# Substitutions in a nanobody against a thioredoxin-like protein

The target is a thioredoxin-like protein from Leucosporidium creatinivorum, and the sequence used here may be a single domain of it.

Target sequence: MPVTIIKTENQYKDVIASKGRAVIQYTAPWDEPSKAIKPKFDEFAQKYGAEDAKFYRADISDQQDVAMTSGVKNPIFRFYQDGKQVEEHHFDRYEALERALGKFFGKH

Starting nanobody (VHH): EVQLVESGGGLVQTGDSLRLSCAASGSISSVKMYAWFRQAPGKQRELVARVFNKGGTFYADFAKVRFTISRDTAKQTVYLQMSSLRPEDTAVYYCAVAEGEDAYWGQGTQVTVSS

Predicted structure:
């Protein structure tokens, strides 16, 4: 399924409180690693995305309310299960990201 | 596009204060956030502080006590007030903006802090 772009604080709050599994890629325009990994994250969203396994992106330079409420200072990945943040990781290589996504979303 | 010009750098002594300025011009209507970065010789460029148009701020851990980012919206100018400067603050300081998925950078202003 395609990656959903988080544009509002209400949308952000709904995402992090939702049932199922979610991953949010927090990006910034000045951060080359997050920009370089973006196409692979989109590819993984097509591979693993489902109604209970959703992929999101939030640009921490875009909306003040999303940036302030999330508290994200630098690009990072956050993993949520049933309304709770369960993991937070920095990935600069897509192989590590793919393994993490496979582990988090790959169970039946 | 957006053009950014930094000023206010220079050679100062440990314990001094400096105020850096960043004048923004051009197509700034879509810019929602300004940032200061710095790059010391042989090191990667690192975030110092961010400020949104609505006033929200973020600081790197090393900056949050000694540095203050601010805006003058009438002058389209962003400031970095630096206090209690130390030799490790020696770097080129860059102003940056985010517009869409792109970052735009000024040419930088040198800050050198002697012991």
């Amino acid at each position: 399924m395609p990656v959903t772009i988080i544009k509002t604080e209400n949308q952000y709050k709904d995402v992090i409180a939702s049932k199922g599994r979610a991953v949010i890629q927090y990006t910034a325009p000045w951060d080359e690693p997050s920009k370089a990994i973006k196409p692979k994250f989109d590819e993984f969203a097509q591979k693993y995305g489902a109604e209970d396994a959703k992929f999101y992106r939030a640009d921490i330079s875009d909306q003040q309310d999303v940036a302030m409420t999330s508290g994200v200072k630098n690009p990072i990945f956050r993993f949520y299960q049933d309304g709770k943040q369960v993991e937070e990781h920095h990935f600069d290589r897509y192989e590590a990201l793919e393994r993490a996504l496979g582990k988090f979303f790959g169970k039946h | 596009e957006v053009q950014l010009v930094e000023s206010g750098g220079g050679l100062v002594q440990t314990g001094d204060s400096l105020r850096l300025s960043c004048a923004a011009s051009g197509s700034i209507s879509s810019v929602k956030m300004y940032a200061w970065f710095r790059q010391a010789p042989g090191k990667q460029r690192e975030l110092v502080a961010r400020v949104f148009n609505k006033g929200g701020t973020f600081y790197a851990d090393f900056a949050k006590v000694r540095f203050t980012i601010s805006r003058d919206t009438a002058k389209q100018t962003v400031y970095l007030q630096m206090s209690s400067l130390r030799p490790e603050d020696t770097a080129v300081y860059y102003c940056a903006v985010a517009e869409g998925e792109d970052a735009y950078w000024g040419q930088g202003t040198q800050v050198t802090v002697s012991s």

The site spans target P29, W30 and K35, the stretch from D59 to M68, and the loop residues V72 to N74. Numbering runs sequentially along each chain and follows no antibody scheme. All structures and binding changes here are computational predictions, with none observed experimentally.

At the start, binder M33, F37, A103 and W105 gather around target W30. In CDR2, R50 hydrogen-bonds to the target backbone, while F52 and F58 lie against the helix carrying target A67. Each mutant is built on, and compared with, the incumbent, the best design so far.

## E99L

E99L is expected to leave affinity about the same. Neither glutamate nor leucine at this CDR3 position makes a lasting contact with the target, which may be why removing the charge matters so little. The starting design remains the incumbent.

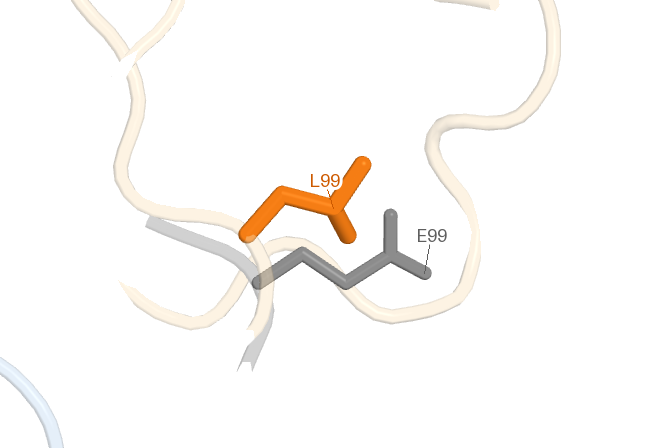
E99L, with no target residue close enough to draw; close-ups show the old side chain in gray, the new one in orange and target residues in blue. Each close-up shows one of several predicted models, with close polar atoms joined by dashes; the text follows the consensus of the predictions, so the two can differ.

## F52T/A103V

F52T/A103V is expected to reduce affinity sharply, and the mutant cannot be placed reliably on the target. In the incumbent, F52 covers target S61, Q64 and A67, and A103 of CDR3 sits against target P29 and W30. Threonine may cover too little, or valine may crowd its neighbors. Neither is kept.

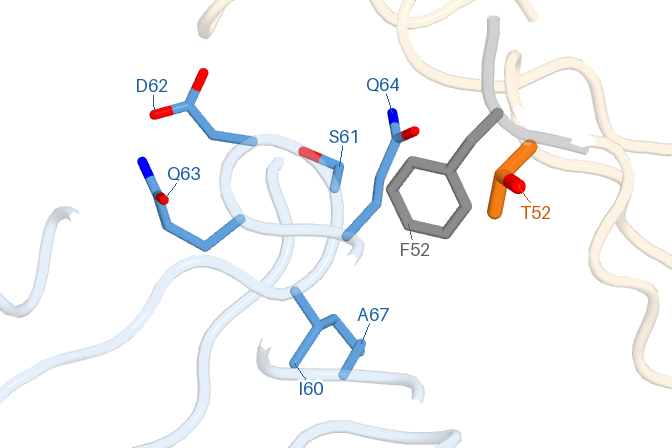
F52T with target I60, S61, D62, Q63, Q64 and A67.

## M33E/N53A/K54R

M33E/N53A/K54R is expected to enhance affinity. In CDR1, M33 only rested against target W30 and S61, whereas E33 hydrogen-bonds to both. In CDR2, K54 grazed target Q64, whereas R54 forms a salt bridge with target D65. Position 53 has no stable contact either way.

Binder K32 also gains a salt bridge with target D59 and contacts with S61 and D62. Binder R50 loses target W30 and its bond to V72, and F58 leaves target A67. The new polar pairings plausibly outweigh these losses, though no single substitution can be credited. All three enter the incumbent.

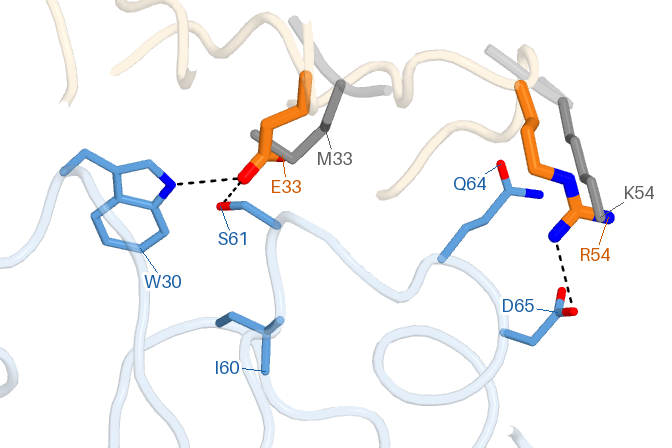
M33E and K54R with target W30, I60, S61, Q64 and D65.

## F52R/F58W/A98Y

A large reduction in affinity is expected for F52R/F58W/A98Y, which has no dependable binding pose. Arginine puts a charge where F52 meets target S61, Q64, A67 and M68. The other substitutions add bulk where F58 meets target G71 and K73, and where A98 of CDR3 meets target P29. Any could be responsible, and the incumbent stands.

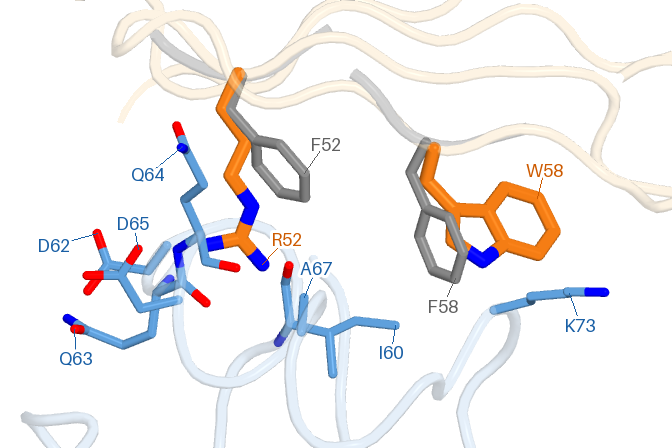
F52R and F58W laid onto the earlier design's pose, with target I60, D62, Q63, Q64, D65, A67 and K73.

## G55V/G56S/E101P

G55V/G56S/E101P is expected to reduce affinity. CDR2 contacts change little: V55 brushes target Q64 as glycine did, and S56 still hydrogen-bonds to it. In CDR3, E101 had a salt bridge with target K38 and a backbone hydrogen bond to K35, although it lay near the like-charged D59. Proline loses both bonds and only skims target P29 and K35. That loss may explain the result, as may replacing flexible glycines. The mutant is dropped.

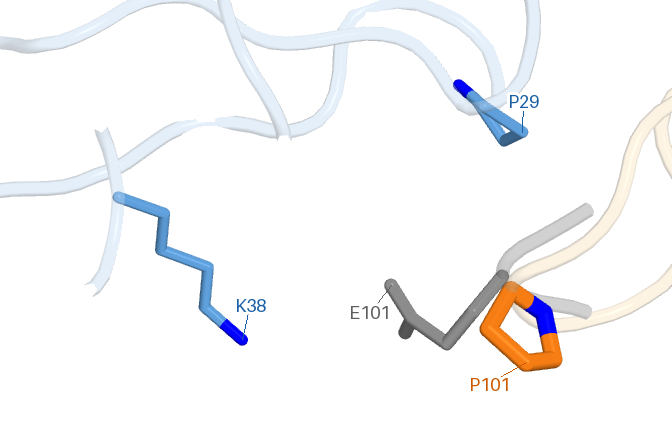
E101P with target P29 and K38.

## I28T

With I28T, expected affinity is essentially unchanged. This CDR1 position has no persistent target contact with either side chain. Binder R50 regains contact with target W30, without evident benefit, and the incumbent keeps I28.

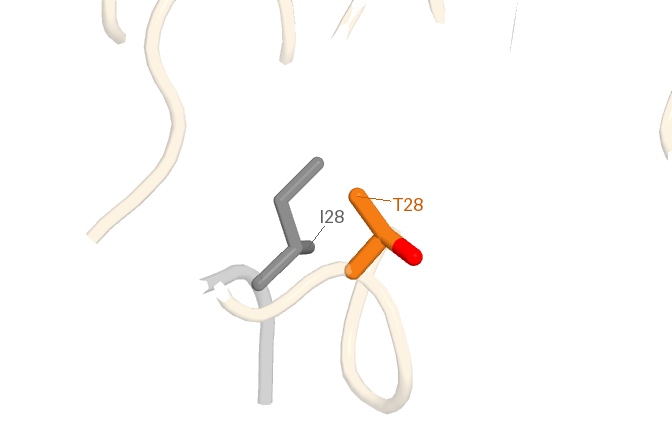
I28T, with no target residue near enough to be drawn.

## E33L/R54Q

E33L/R54Q is expected to reduce affinity greatly. L33 still touches target W30 and S61 but cannot make glutamate's hydrogen bonds. Neutral Q54 lies against target Q64, and the salt bridge to D65 is gone.

Elsewhere, binder R50 trades its bond to target I60 for one to V72, and K32 gains a bridge to target D62. Binder A98 loses target P29, and E101 loses target K38. The result suggests that simple contact cannot replace polar pairing at 33, 54 or both. E33 and R54 stay.

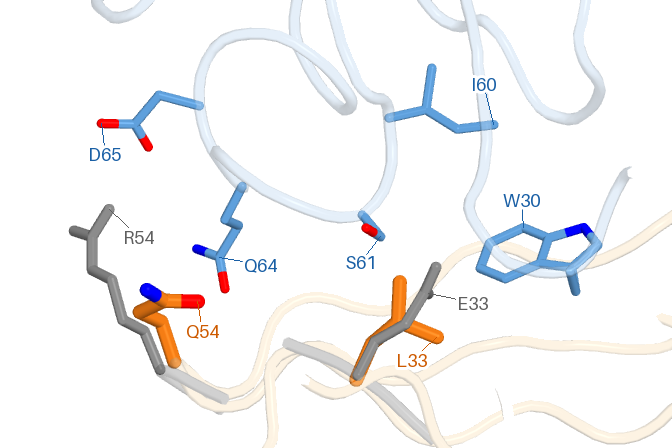
E33L and R54Q with target W30, I60, S61, Q64 and D65.

## F52M/F58W/G100P

Affinity is expected to fall steeply with F52M/F58W/G100P. M52 retains target Q64 and M68 but gives up S61 and A67, which the ring covered. W58 keeps target K73 and loses G71, while P100 in CDR3 only grazes the target, as glycine did.

Binder G56 also loses its bond to target Q64, E101 loses target K38, and K32 switches from target D59 to D62. Poorer coverage at 52 is one plausible cause among several. Nothing is carried forward.

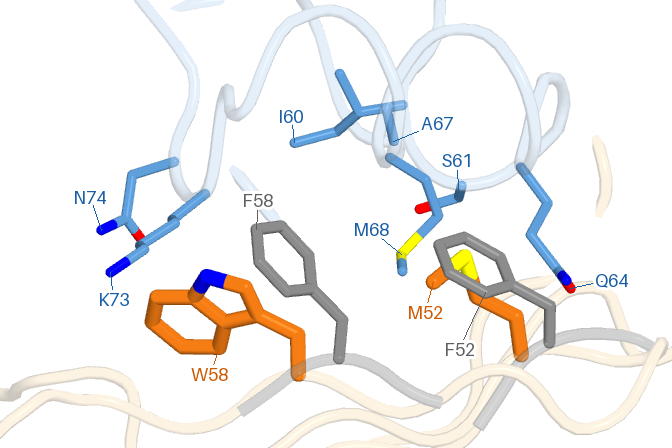
F52M and F58W with target I60, S61, Q64, A67, M68, K73 and N74.

## R50W/F58R/D102M

R50W/F58R/D102M is expected to reduce affinity severely, and no convincing complex emerges. It removes the arginine that bonds to the backbone of target I60 and the CDR3 aspartate that pairs with target K35. It also puts a positive charge at a position that faced target K73. These liabilities cannot be separated, and the incumbent holds.

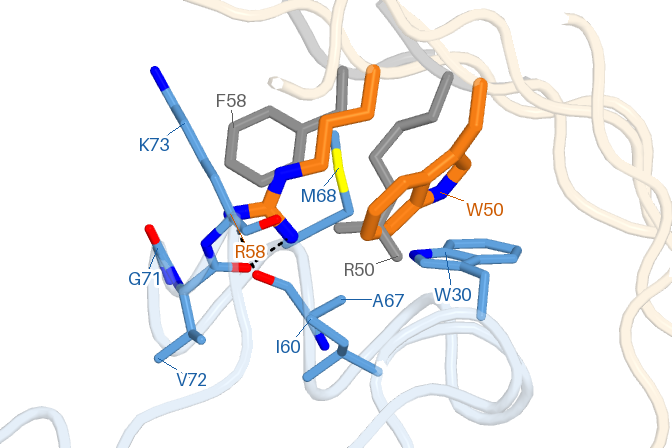
F58R and R50W with target W30, I60, A67, M68, G71, V72 and K73.

## F58G/E99L

For F58G/E99L, the expectation is enhanced affinity. F58 lay against target G71 and K73, while G58 makes no sustained contact, and position 99 still makes none. Since E99L alone was neutral in the starting design, F58G is the likelier source. The contacts do not explain the gain, although removing the ring might let CDR2 settle more comfortably. This mutant becomes the incumbent.

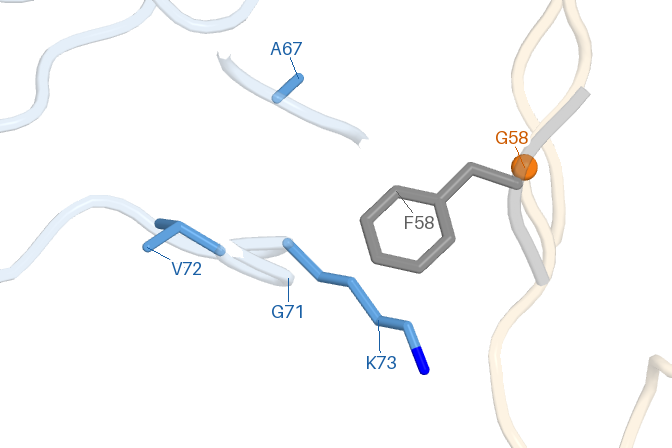
F58G with target A67, G71, V72 and K73.

## R50P/T57G

R50P/T57G is expected to reduce affinity markedly, leaving the binding pose uncertain. Proline cannot supply R50's hydrogen bond to the backbone of target I60, and it may distort the start of CDR2. T57 only brushed target M68, so position 50 is the stronger suspect. Both substitutions are discarded.

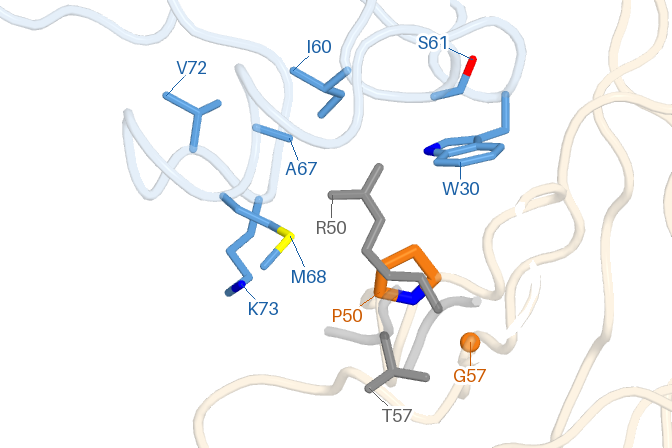
R50P and T57G with target W30, I60, S61, A67, M68, V72 and K73.

## G55L/G100W/A103F

A steep loss of affinity is expected from G55L/G100W/A103F, again without a trustworthy pose. Each substitution enlarges a small residue close to the target: G55 by Q64, G100 by P29 and D59, and A103 against P29 and W30. Crowding is a reasonable inference, though its location is unresolved. The incumbent is retained.

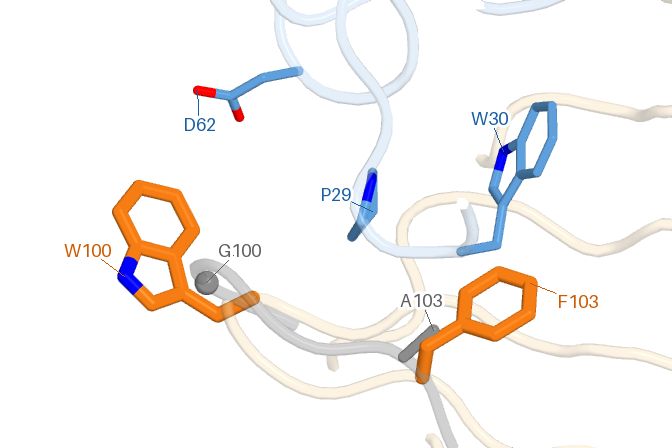
A103F and G100W with target P29, W30 and D62.

## K32R/R54I

K32R/R54I is expected to reduce affinity substantially. R32 preserves lysine's contacts, including the salt bridge to target D59, and adds a bridge to D62. I54 lies against target Q64 and cannot pair with D65. Framework D61 also loses its bridge to target K73. The added pairing apparently cannot compensate, so K32 and R54 remain.

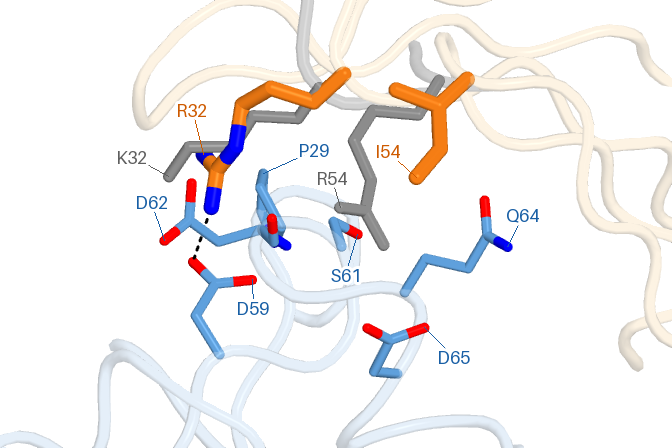
K32R and R54I with target P29, D59, S61, D62, Q64 and D65.

## V31I/R54G

Reduced affinity is expected with V31I/R54G. Position 31 in CDR1 has no regular target contact before or after. G54 loses the bridge to target D65 and merely skims Q64. Glutamine, isoleucine and glycine at 54 all lose this bridge and all appear in poorer mutants, which supports its importance even though none is tested alone. The incumbent stays.

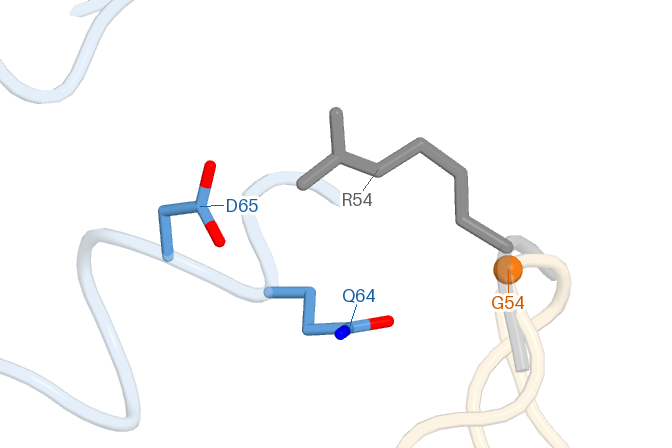
R54G with target Q64 and D65.

## F52W

F52W is expected to enhance affinity. Tryptophan keeps phenylalanine's contacts with target S61, Q64, A67 and M68 and adds a hydrogen bond to the backbone of I60, presumably through its indole NH. Binder R50 gains a bond to the backbone of target K73. This single substitution suggests that the patch suits a broad aromatic ring with a hydrogen-bond donor. W52 joins the incumbent.

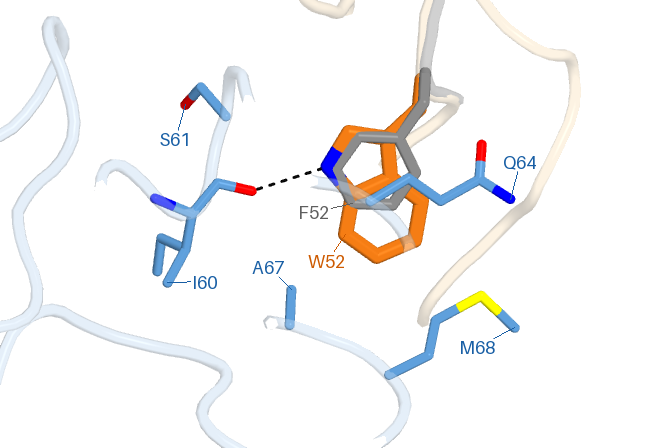
F52W with target I60, S61, Q64, A67 and M68.

## A103R

On its own, A103R is expected to reduce affinity sharply. Arginine retains contact with target P29 and W30 and forms a salt bridge with target E32, but brings its positive charge near target K35. Binder E101 and D102 both lose their bonds to that lysine. Bulk and repulsion probably disturb CDR3 more than the new bridge helps. A103 is kept.

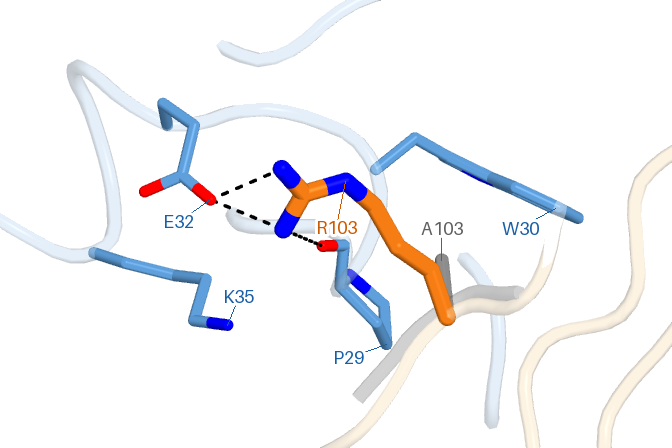
A103R with target P29, W30, E32 and K35.

## G55A/A103R

G55A/A103R is likewise expected to reduce affinity greatly, and its placement on the target is unreliable. G55 lightly touched target Q64, and A103 fitted against target P29 and W30. A103R already gives a large loss alone, so little can be concluded about G55A. The incumbent is unchanged.

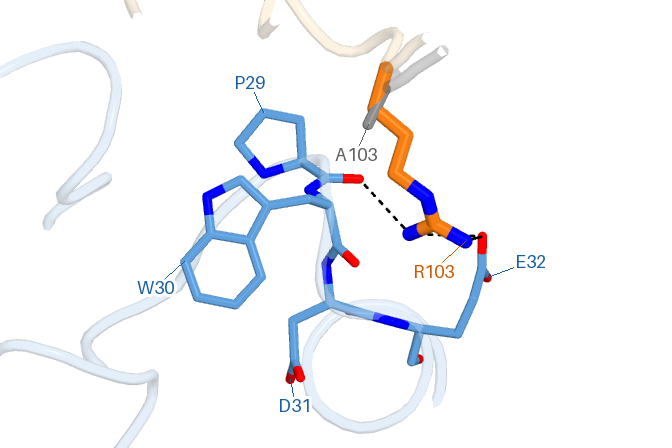
A103R with target P29, W30, D31 and E32.

## What this target wants from a binder

The best design carries M33E/F52W/N53A/K54R/F58G/E99L. It is expected to have much higher affinity than the start, and its interface is modelled with confidence.

Final sequence: EVQLVESGGGLVQTGDSLRLSCAASGSISSVKEYAWFRQAPGKQRELVARVWARGGTGYADFAKVRFTISRDTAKQTVYLQMSSLRPEDTAVYYCAVALGEDAYWGQGTQVTVSS

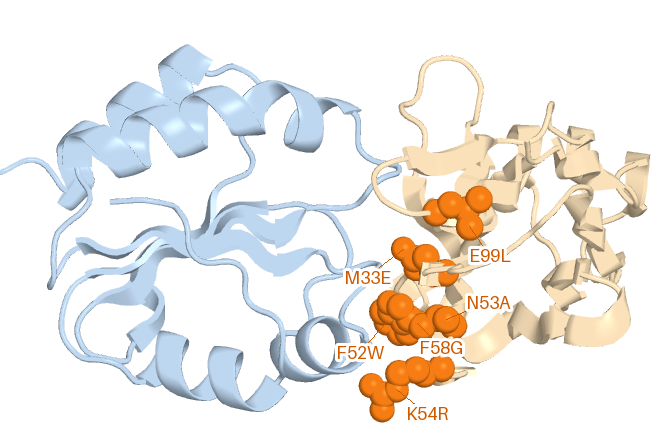
The final complex, with the target pale blue, the binder pale orange and side chains that differ from the start as orange spheres.

The predictions favor complementary charges: binder K32 with target D59, R54 with target D65, D102 with target K35, and framework D61 with target K73. They also favor hydrogen-bonding side chains, with binder E33 reaching target W30 and S61, and R50 reaching the backbone of target I60 and K73.

At binder position 52, tryptophan does best among the residues tried, covering target S61, Q64, A67 and M68 while bonding to I60. Around target P29 and W30, the favored arrangement combines small A98 and A103 with the framework aromatics F37 and W105. Glycine appears preferable to a large side chain at 58, while the substitutions tried at 28 and 99 make little difference alone.

The predictions argue against losing the positive charge at 54, replacing R50, or enlarging A103, especially with a positive charge near target K35. Replacing G55 or G100 is also suspect, although, as with 50 and 54, that evidence comes only from combined substitutions.